The surface this nanobody covers on prefoldin subunit 4 is made of two helical stretches, one from near each end of the chain. Leucines and a valine lie exposed there among charged side chains.

Target sequence: MSEVVVTKDDQASINLFGRLNNRYHEASNELASLKKKLEDLEEASNEIMISDEDNTKYLLGEVFVRVENDEADELIDNETERSKAEIEKLHEEMNQAKSKMEELKVVLYAKFGNNINLEED

Starting nanobody: QVQLVESGGGLVQAGGSLRLSCAASGSISDPFTMGWYRQAPGKQRELVAVIIAGLRAKYADSVEGRSTISSDNAKNTVYLQLSSLKPEDTAVYYCNAEIVSDDPESFFADYWGQGTQVTVSS

The predicted pose of the binder on its target:
């Protein structure tokens, strides 16, 4: 049985698989954080809706400022749309990472067979 | 930031051969794929040939056996040799590069050339 030689291009492809896997998990973690942020934004909107007050405190950086409820609603809506757009971007990046990882599997397993194991977790 | 420039297109007789080249301007490190697509009038753009991770060439069925894709990573250049050309190969041929970078703002990027016309006469 002949030995399979690992070339520089092979090593680069294995490293690329690892980089794609790392990006996939990073994006997954960011996605979870953004989904939590969307829940918090929805709760904030609900609090404004049921409040008897005409204004609300809004966190700007590390400082609370008091804004009218209409302004708070607009700020929440803008941040909600921004967060949803980022979620869509993360989904696309995760899809691309996974697709490219699958293509690398085809290439690497075709060459190395059972002599290689590509970790995805 | 990255521009792909195709060359080598033109008019050729059926049965002839043609070599297309695509040079990348700017910095490309570790492209995931580099390759060629084509689009005939009234048809969708289709894959012709691609090199995946510098390791494996993949060819469309319509050109398999008649085409060879190769790359020169030192020059950031990819070549497509077409032989036994048929009138059906008449199309605009586009160079494409898919890049995976270390930049978290643009981890994936997709670049296209402006295309080069290949016309195969009977």
């Amino acid at each position: 049985m002949s030995e399979v030689v690992v070339t520089k291009d092979d090593q680069a492809s294995i490293n690329l698989f690892g980089r794609l896997n790392n990006r996939y998990h990073e994006a997954s973690n960011e996605l979870a954080s953004l989904k939590k942020k969307l829940e918090d934004l929805e709760e904030a909107s609900n609090e404004i809706m049921i409040s008897d007050e005409d204004n609300t405190k809004y966190l700007l950086g590390e400082v609370f400022v008091r804004v009218e409820n209409d302004e708070a609603d607009e700020l929440i809506d803008n941040e909600t749309e921004r967060s949803k757009a980022e979620i869509e971007k993360l989904h696309e990046e995760m899809n691309q990472a996974k697709s490219k990882m699958e293509e690398l599997k085809v290439v690497l397993y075709a060459k190395f067979g059972n002599n290689i194991n590509l970790e995805e977790d | 930031q990255v521009q792909l420039v195709e060359s080598g297109g033109g008019l050729v007789q059926a049965g002839g051969s043609l070599r297309l080249s695509c040079a990348a301007s700017g910095s490309i490190s570790d492209p995931f794929t580099m390759g060629w697509y084509r689009q005939a009038p009234g048809k969708q753009r289709e894959l012709v040939a691609v090199i995946i991770a510098g390791l494996r060439a993949k060819y469309a069925d319509s050109v398999e056996g008649r085409s060879t894709i190769s790359s020169d990573n030192a020059k950031n250049t990819v070549y497509l040799q077409l032989s036994s050309l048929k009138p059906e190969d008449t199309a605009v041929y586009y160079c494409n590069a898919e890049i995976v970078s270390d930049d978290p703002e643009s981890f994936f990027a997709d670049y296209w050339g402006q295309g080069t016309q290949v016309t195969v006469s009977s």

All structures and outcomes described here come from model predictions, and none from experiment. Residues are numbered sequentially along each chain, without an antibody scheme. Mutations always refer to the binder, and each round modifies the best design so far, called the parent sequence.

At the start, the binder's CDR1 rests on target L16 and L104, CDR2 reaches target V107, and CDR3 covers target L20 while forming salt bridges with target R19 and K100.

## Round 1

The binder bearing F32D/D102Y/F107Y/F108Q is predicted to hold the target far less well than the parent sequence. No reliable pose emerges. In the parent, F32 lies against target L16, K100, E103 and L104, while F107 and F108 share target L20. Making all three more polar probably weakens this hydrophobic cover, and D102Y also removes the charge paired with target R19.

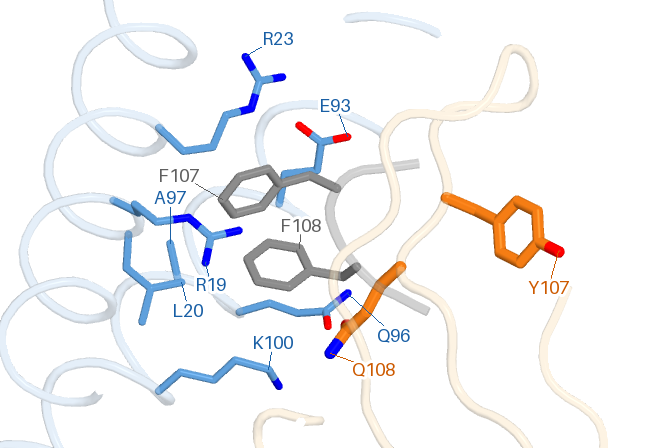
F107Y/F108Q overlaid on the parent pose near target L20, R23 and K100, with old side chains gray, new ones orange and target residues blue. Each close-up shows one of several predicted models, with close polar atoms joined by dashes; a bond that most other predictions lack is treated as absent in the text.

## Round 2

Between the parent sequence and A53T/V100Y/D102Y/F108N, the predicted better binder is the parent, by a wide margin. The variant cannot be placed confidently. Binder V100 normally sits on target L16 and L20, where tyrosine may be too bulky, and asparagine offers little of F108's nonpolar surface.

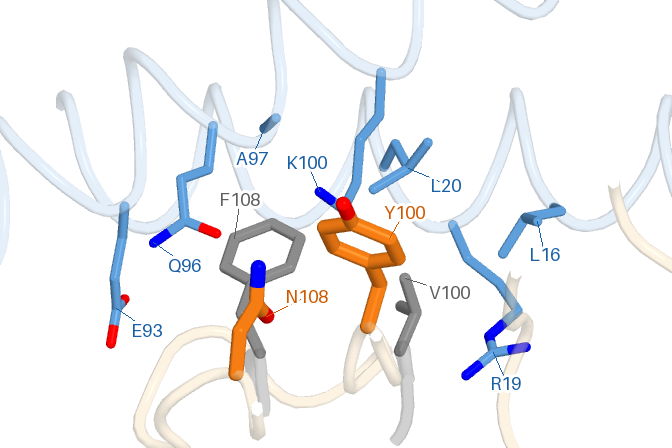
F108N/V100Y overlaid on the parent pose, beside target L16, L20 and K100.

## Round 3

Incorporating L55Y/E98D/F107Y/F108Y is expected to reduce affinity sharply. The binding mode becomes uncertain. Binder L55 had touched target D9, D10 and V107. Both CDR3 rings survive, but their added hydroxyls may be costly to bury near target L20; the simultaneous changes leave the cause open.

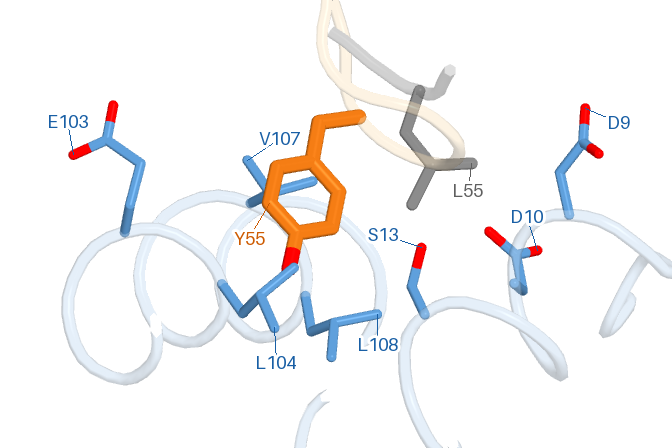
L55Y overlaid on the parent pose, near target D9, D10 and V107.

## Round 4

For F32D/A53I/D102Y, predicted binding moves downward. There is no dependable pose, although F107 and F108 remain. Binder A53 only grazed target S13 and L104, so likelier causes are the carboxylate replacing F32 near target E103 and the missing partner for target R19.

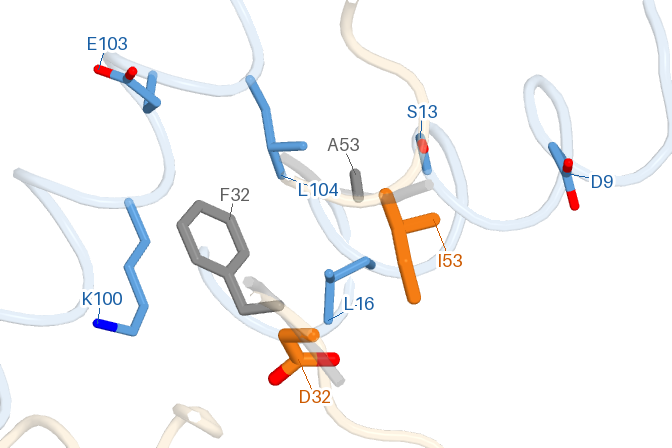
F32D/A53I overlaid on the parent pose, with target S13, L16, E103 and L104.

## Round 5

After P31I/A53P/E98D/I99V, modelled affinity is about the same, and the parent sequence stays. Binder positions 31 and 99 make no lasting contact before or after, and P53 merely brushes target D9. The shorter D98 still pairs with target K100, although binder I52 loses touch with target V107.

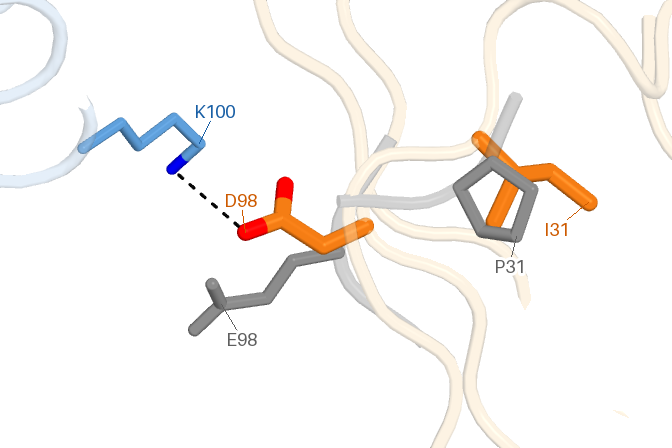
E98D/P31I, shown with target K100.

## Round 6

The predicted effect of L55R/D102N/P104E/F108Y on binding is strongly unfavorable. The complex does not settle into a credible arrangement. Binder P104 was marginal, but F108 spanned target L20, E93, Q96, A97 and K100, a site that may have little room for a hydroxyl. D102N also neutralizes the partner of target R19.

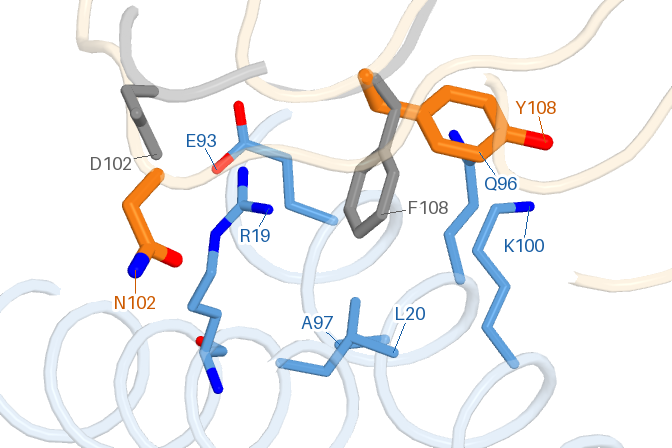
F108Y/D102N overlaid on the parent pose, near target R19, L20 and A97.

## Round 7

The I52E/R56S/E98D/F108L binder is predicted to attach much more weakly than the parent sequence. Its placement is unreliable. Binder I52 and R56 both leaned on target V107, which glutamate and serine seem ill suited to cover. Leucine keeps position 108 hydrophobic but lacks the ring's broad face.

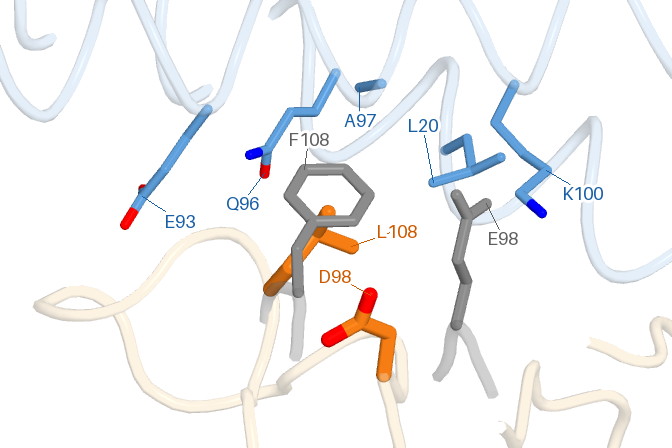
F108L/E98D, with target L20, A97 and K100.

## Round 8

Of the parent sequence and P31I/A53R/E98D, the variant is the predicted better binder, and it becomes the new parent. Where alanine scarcely reached, R53 hydrogen-bonds to target S13 and lies along target L16 and L104. Binder R56 gains a salt bridge to target E103 and contact with V106, while binder I52 leaves V107.

P31I and E98D also appeared in the neutral round 5, which points to R53 without quite isolating it. Arginine's long aliphatic stem and polar tip suit leucines bordered by a serine.

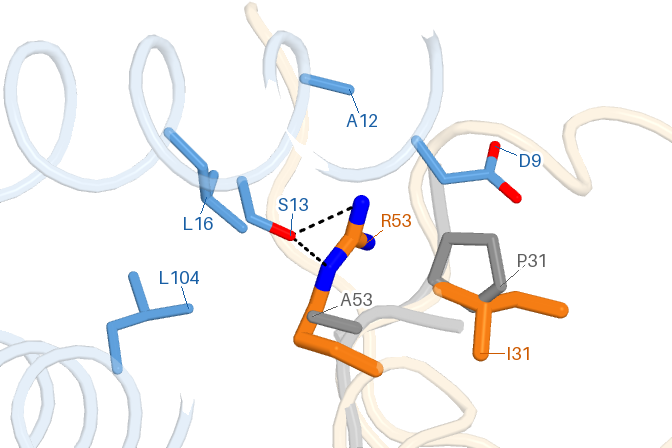
A53R/P31I, with target S13, L16 and L104.

## Round 9

Introducing S29L/T33S/R56I is expected to leave affinity essentially unchanged, so the parent sequence is kept. Binder positions 29 and 33 stay clear of the target. I56 retains target V107 but gives up E103 and V106. New links may compensate: a salt bridge from binder D30 to target R19, and a backbone hydrogen bond between binder E105 and target K89.

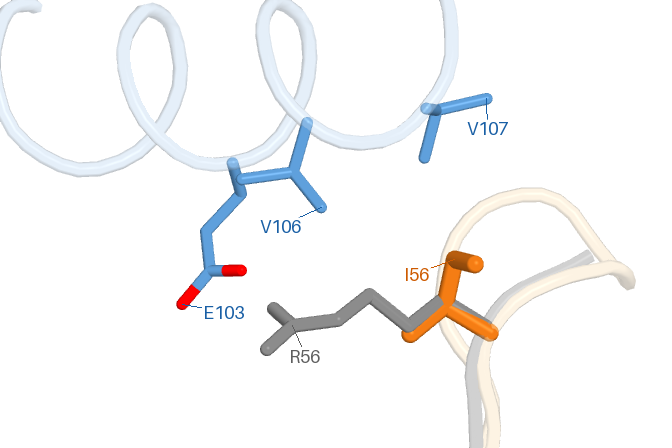
R56I, beside target E103, V106 and V107.

## Round 10

With V100M/F107L/F108Q, the predicted direction of binding is steeply downward. No convincing pose remains. All three original side chains met target L20, and F107 also lay against target R23. Replacing a compact valine and two rigid rings with more flexible groups plausibly loosens this cluster.

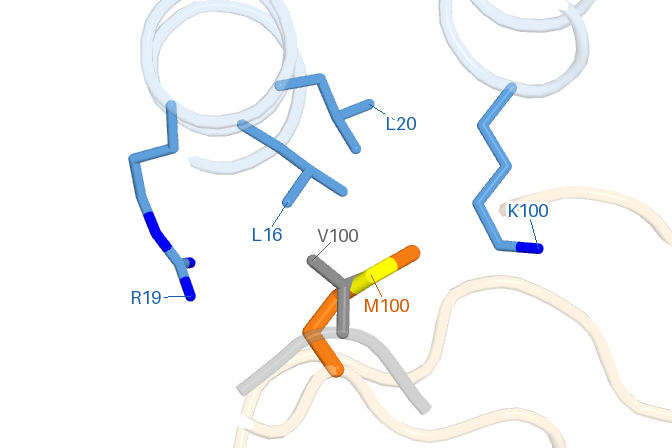
V100M overlaid on the parent pose, near target L16, R19 and L20.

## Round 11

After F32Y/D98E/F108W, computed affinity is far lower. The binder finds no well-defined position. Glutamate at 98 already paired with target K100 in the starting design, so suspicion falls on the two enlarged rings. Aromatic character alone appears insufficient at one or both sites.

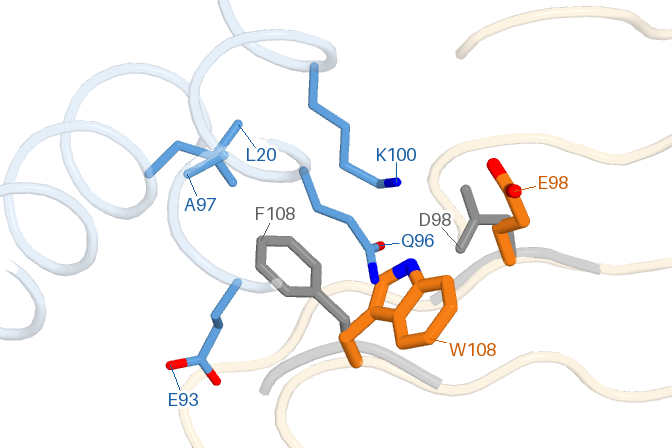
F108W/D98E overlaid on the parent pose, with target L20, Q96 and K100.

## Round 12

For D98Q/S101Q/P104R/F107Y, the prediction is heavily unfavorable. The pose is again uncertain. D98Q removes the charge facing target K100, and F107Y adds a hydroxyl near target L20 and R23. Binder S101 bonded to target R19 through a backbone interaction, while replacing P104 may make the loop floppier.

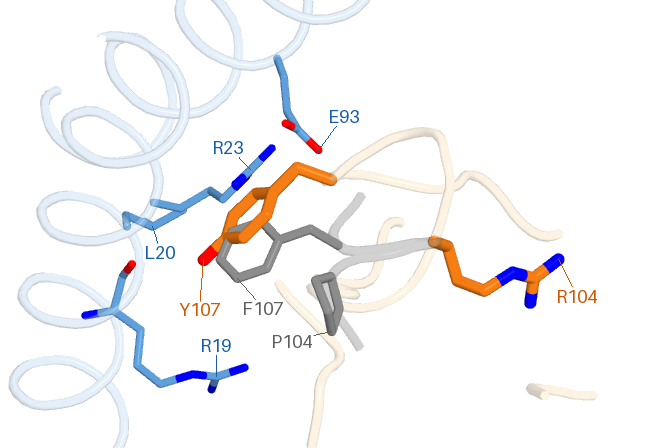
F107Y/P104R overlaid on the parent pose, near target R19, L20, R23 and E93.

## Round 13

The binder carrying F32R/R56M/D98Q/V100T is predicted to grip far less well than the parent sequence. It adopts a different pose: R32 pairs with target E43 and E47, and M56 rests on target A44, E47 and I48. Binder Q98 and T100 make no persistent contact. The new salt bridges apparently cannot replace the original hydrophobic fit.

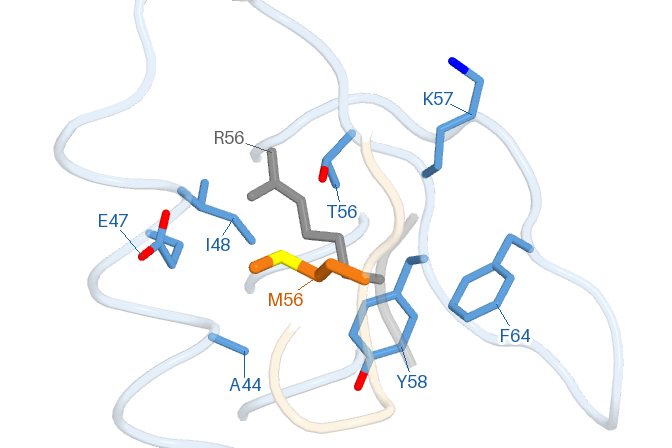
R56M near target A44, E47 and I48, with the old binder overlaid on the new pose.

## Round 14

Comparing I52F/R53G/L55I/D102Y with the parent sequence, the prediction prefers the parent. F52 extends from target E103 onto L104 and V107, but G53 loses everything arginine touched, and I55 only skims V107. Y102 leans on target R19 without a salt bridge, and binder V100 loses its backbone bond to that residue. These losses seem to outweigh the added packing.

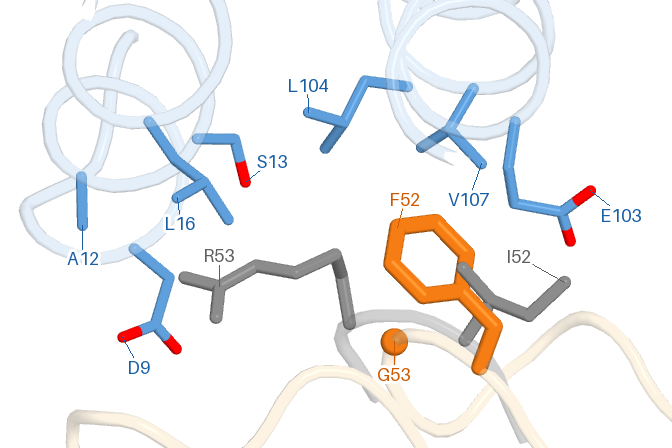
I52F/R53G, with target S13, L16, L104 and V107.

## Round 15

Making E105V/F107Y/F108G is expected to cut affinity severely. No trustworthy complex forms. Binder E105 hardly met target K89, whereas glycine removes F108's entire side chain, probably uncovering target L20 and A97 just as the neighboring ring becomes more polar.

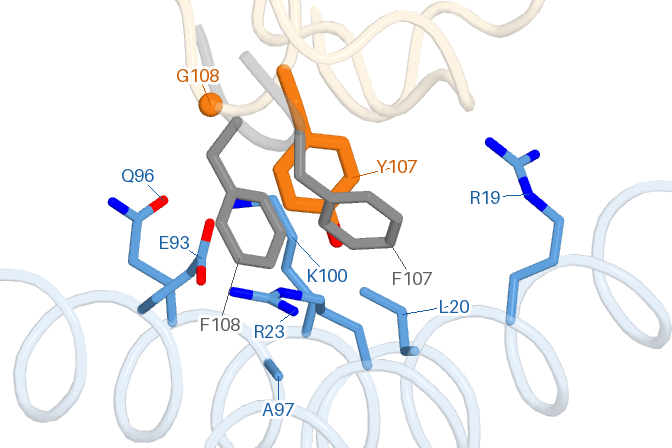
F107Y/F108G overlaid on the parent pose, near target L20, R23 and A97.

## Round 16

For S29F/R56L/I99V/A109Q, predicted binding moves upward, and the variant becomes the parent sequence. F29 reaches target K8, D9 and A12, where serine made no contact. L56 covers target V106 and V107 but forfeits the E103 salt bridge; binder V99 and Q109 stay off the interface. Binder R53 adds a hydrogen bond to the backbone of target D9.

The binder's D30 and E105 links also appear, as in the neutral round 9. The distinguishing features may therefore be F29's added surface and the fuller cover of the valines, though no mutation is tested alone.

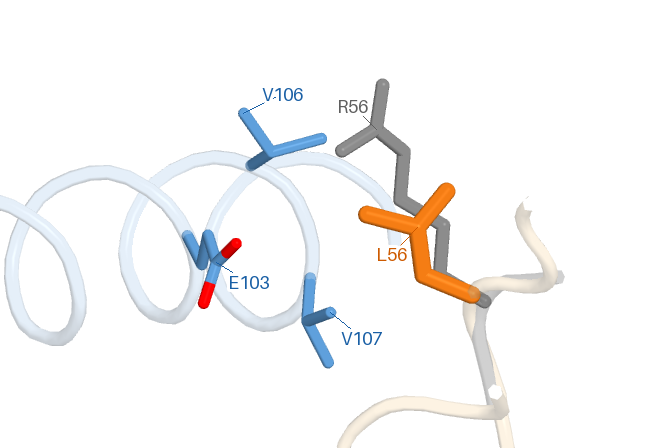
R56L, beside target E103, V106 and V107.

## Round 17

After D30S/R53P/D102N/E105D, predicted affinity is much lower. Both salt bridges to target R19 become hydrogen bonds from neutral side chains. P53 abandons target S13, L16 and L104 and only grazes D9. Binder F29 slips off target K8 and A12, and I52 off E103, while D105 keeps its backbone bond to K89. Lost charge and lost packing probably both contribute.

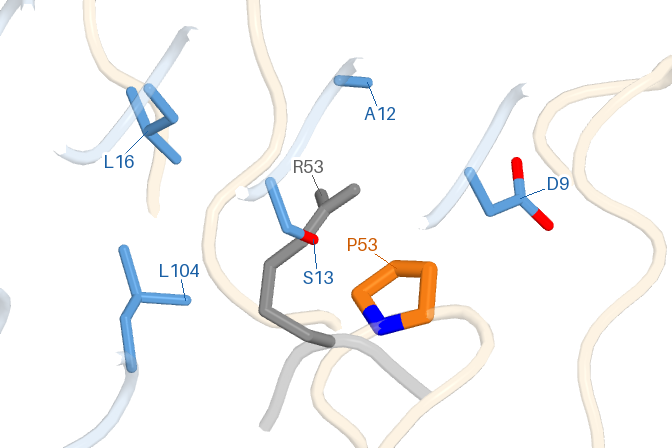
R53P, with target D9, S13, L16 and L104.

## What the target asks of a binder

The best design comes from round 16 and carries S29F/P31I/A53R/R56L/E98D/I99V/A109Q. It is predicted to bind far better than the start, with moderate confidence in the interface.

Final nanobody: QVQLVESGGGLVQAGGSLRLSCAASGSIFDIFTMGWYRQAPGKQRELVAVIIRGLLAKYADSVEGRSTISSDNAKNTVYLQLSSLKPEDTAVYYCNADVVSDDPESFFQDYWGQGTQVTVSS

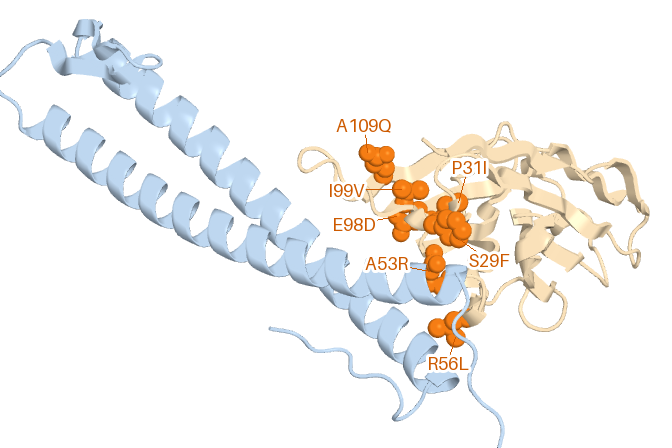
The final complex, with the target pale blue, the binder pale orange and side chains that differ from the start as orange spheres.

The predictions favor a hydrophobic center: binder V100, F107 and F108 around target L20, and F32 against target L104. Every variant altering one of these fares worse, though always alongside other mutations.

Around that center, they favor arginine at binder 53 to span target D9, S13, L16 and L104, phenylalanine at 29 over target A12, and leucines at 55 and 56 by target V106 and V107. Acidic side chains at binder 30 and 102 suit target R19, and either aspartate or glutamate at 98 suits K100.

The changes to avoid, on this evidence, are resizing the central side chains or making them polar, neutralizing the acids facing the target's R19 and K100, and shortening binder R53.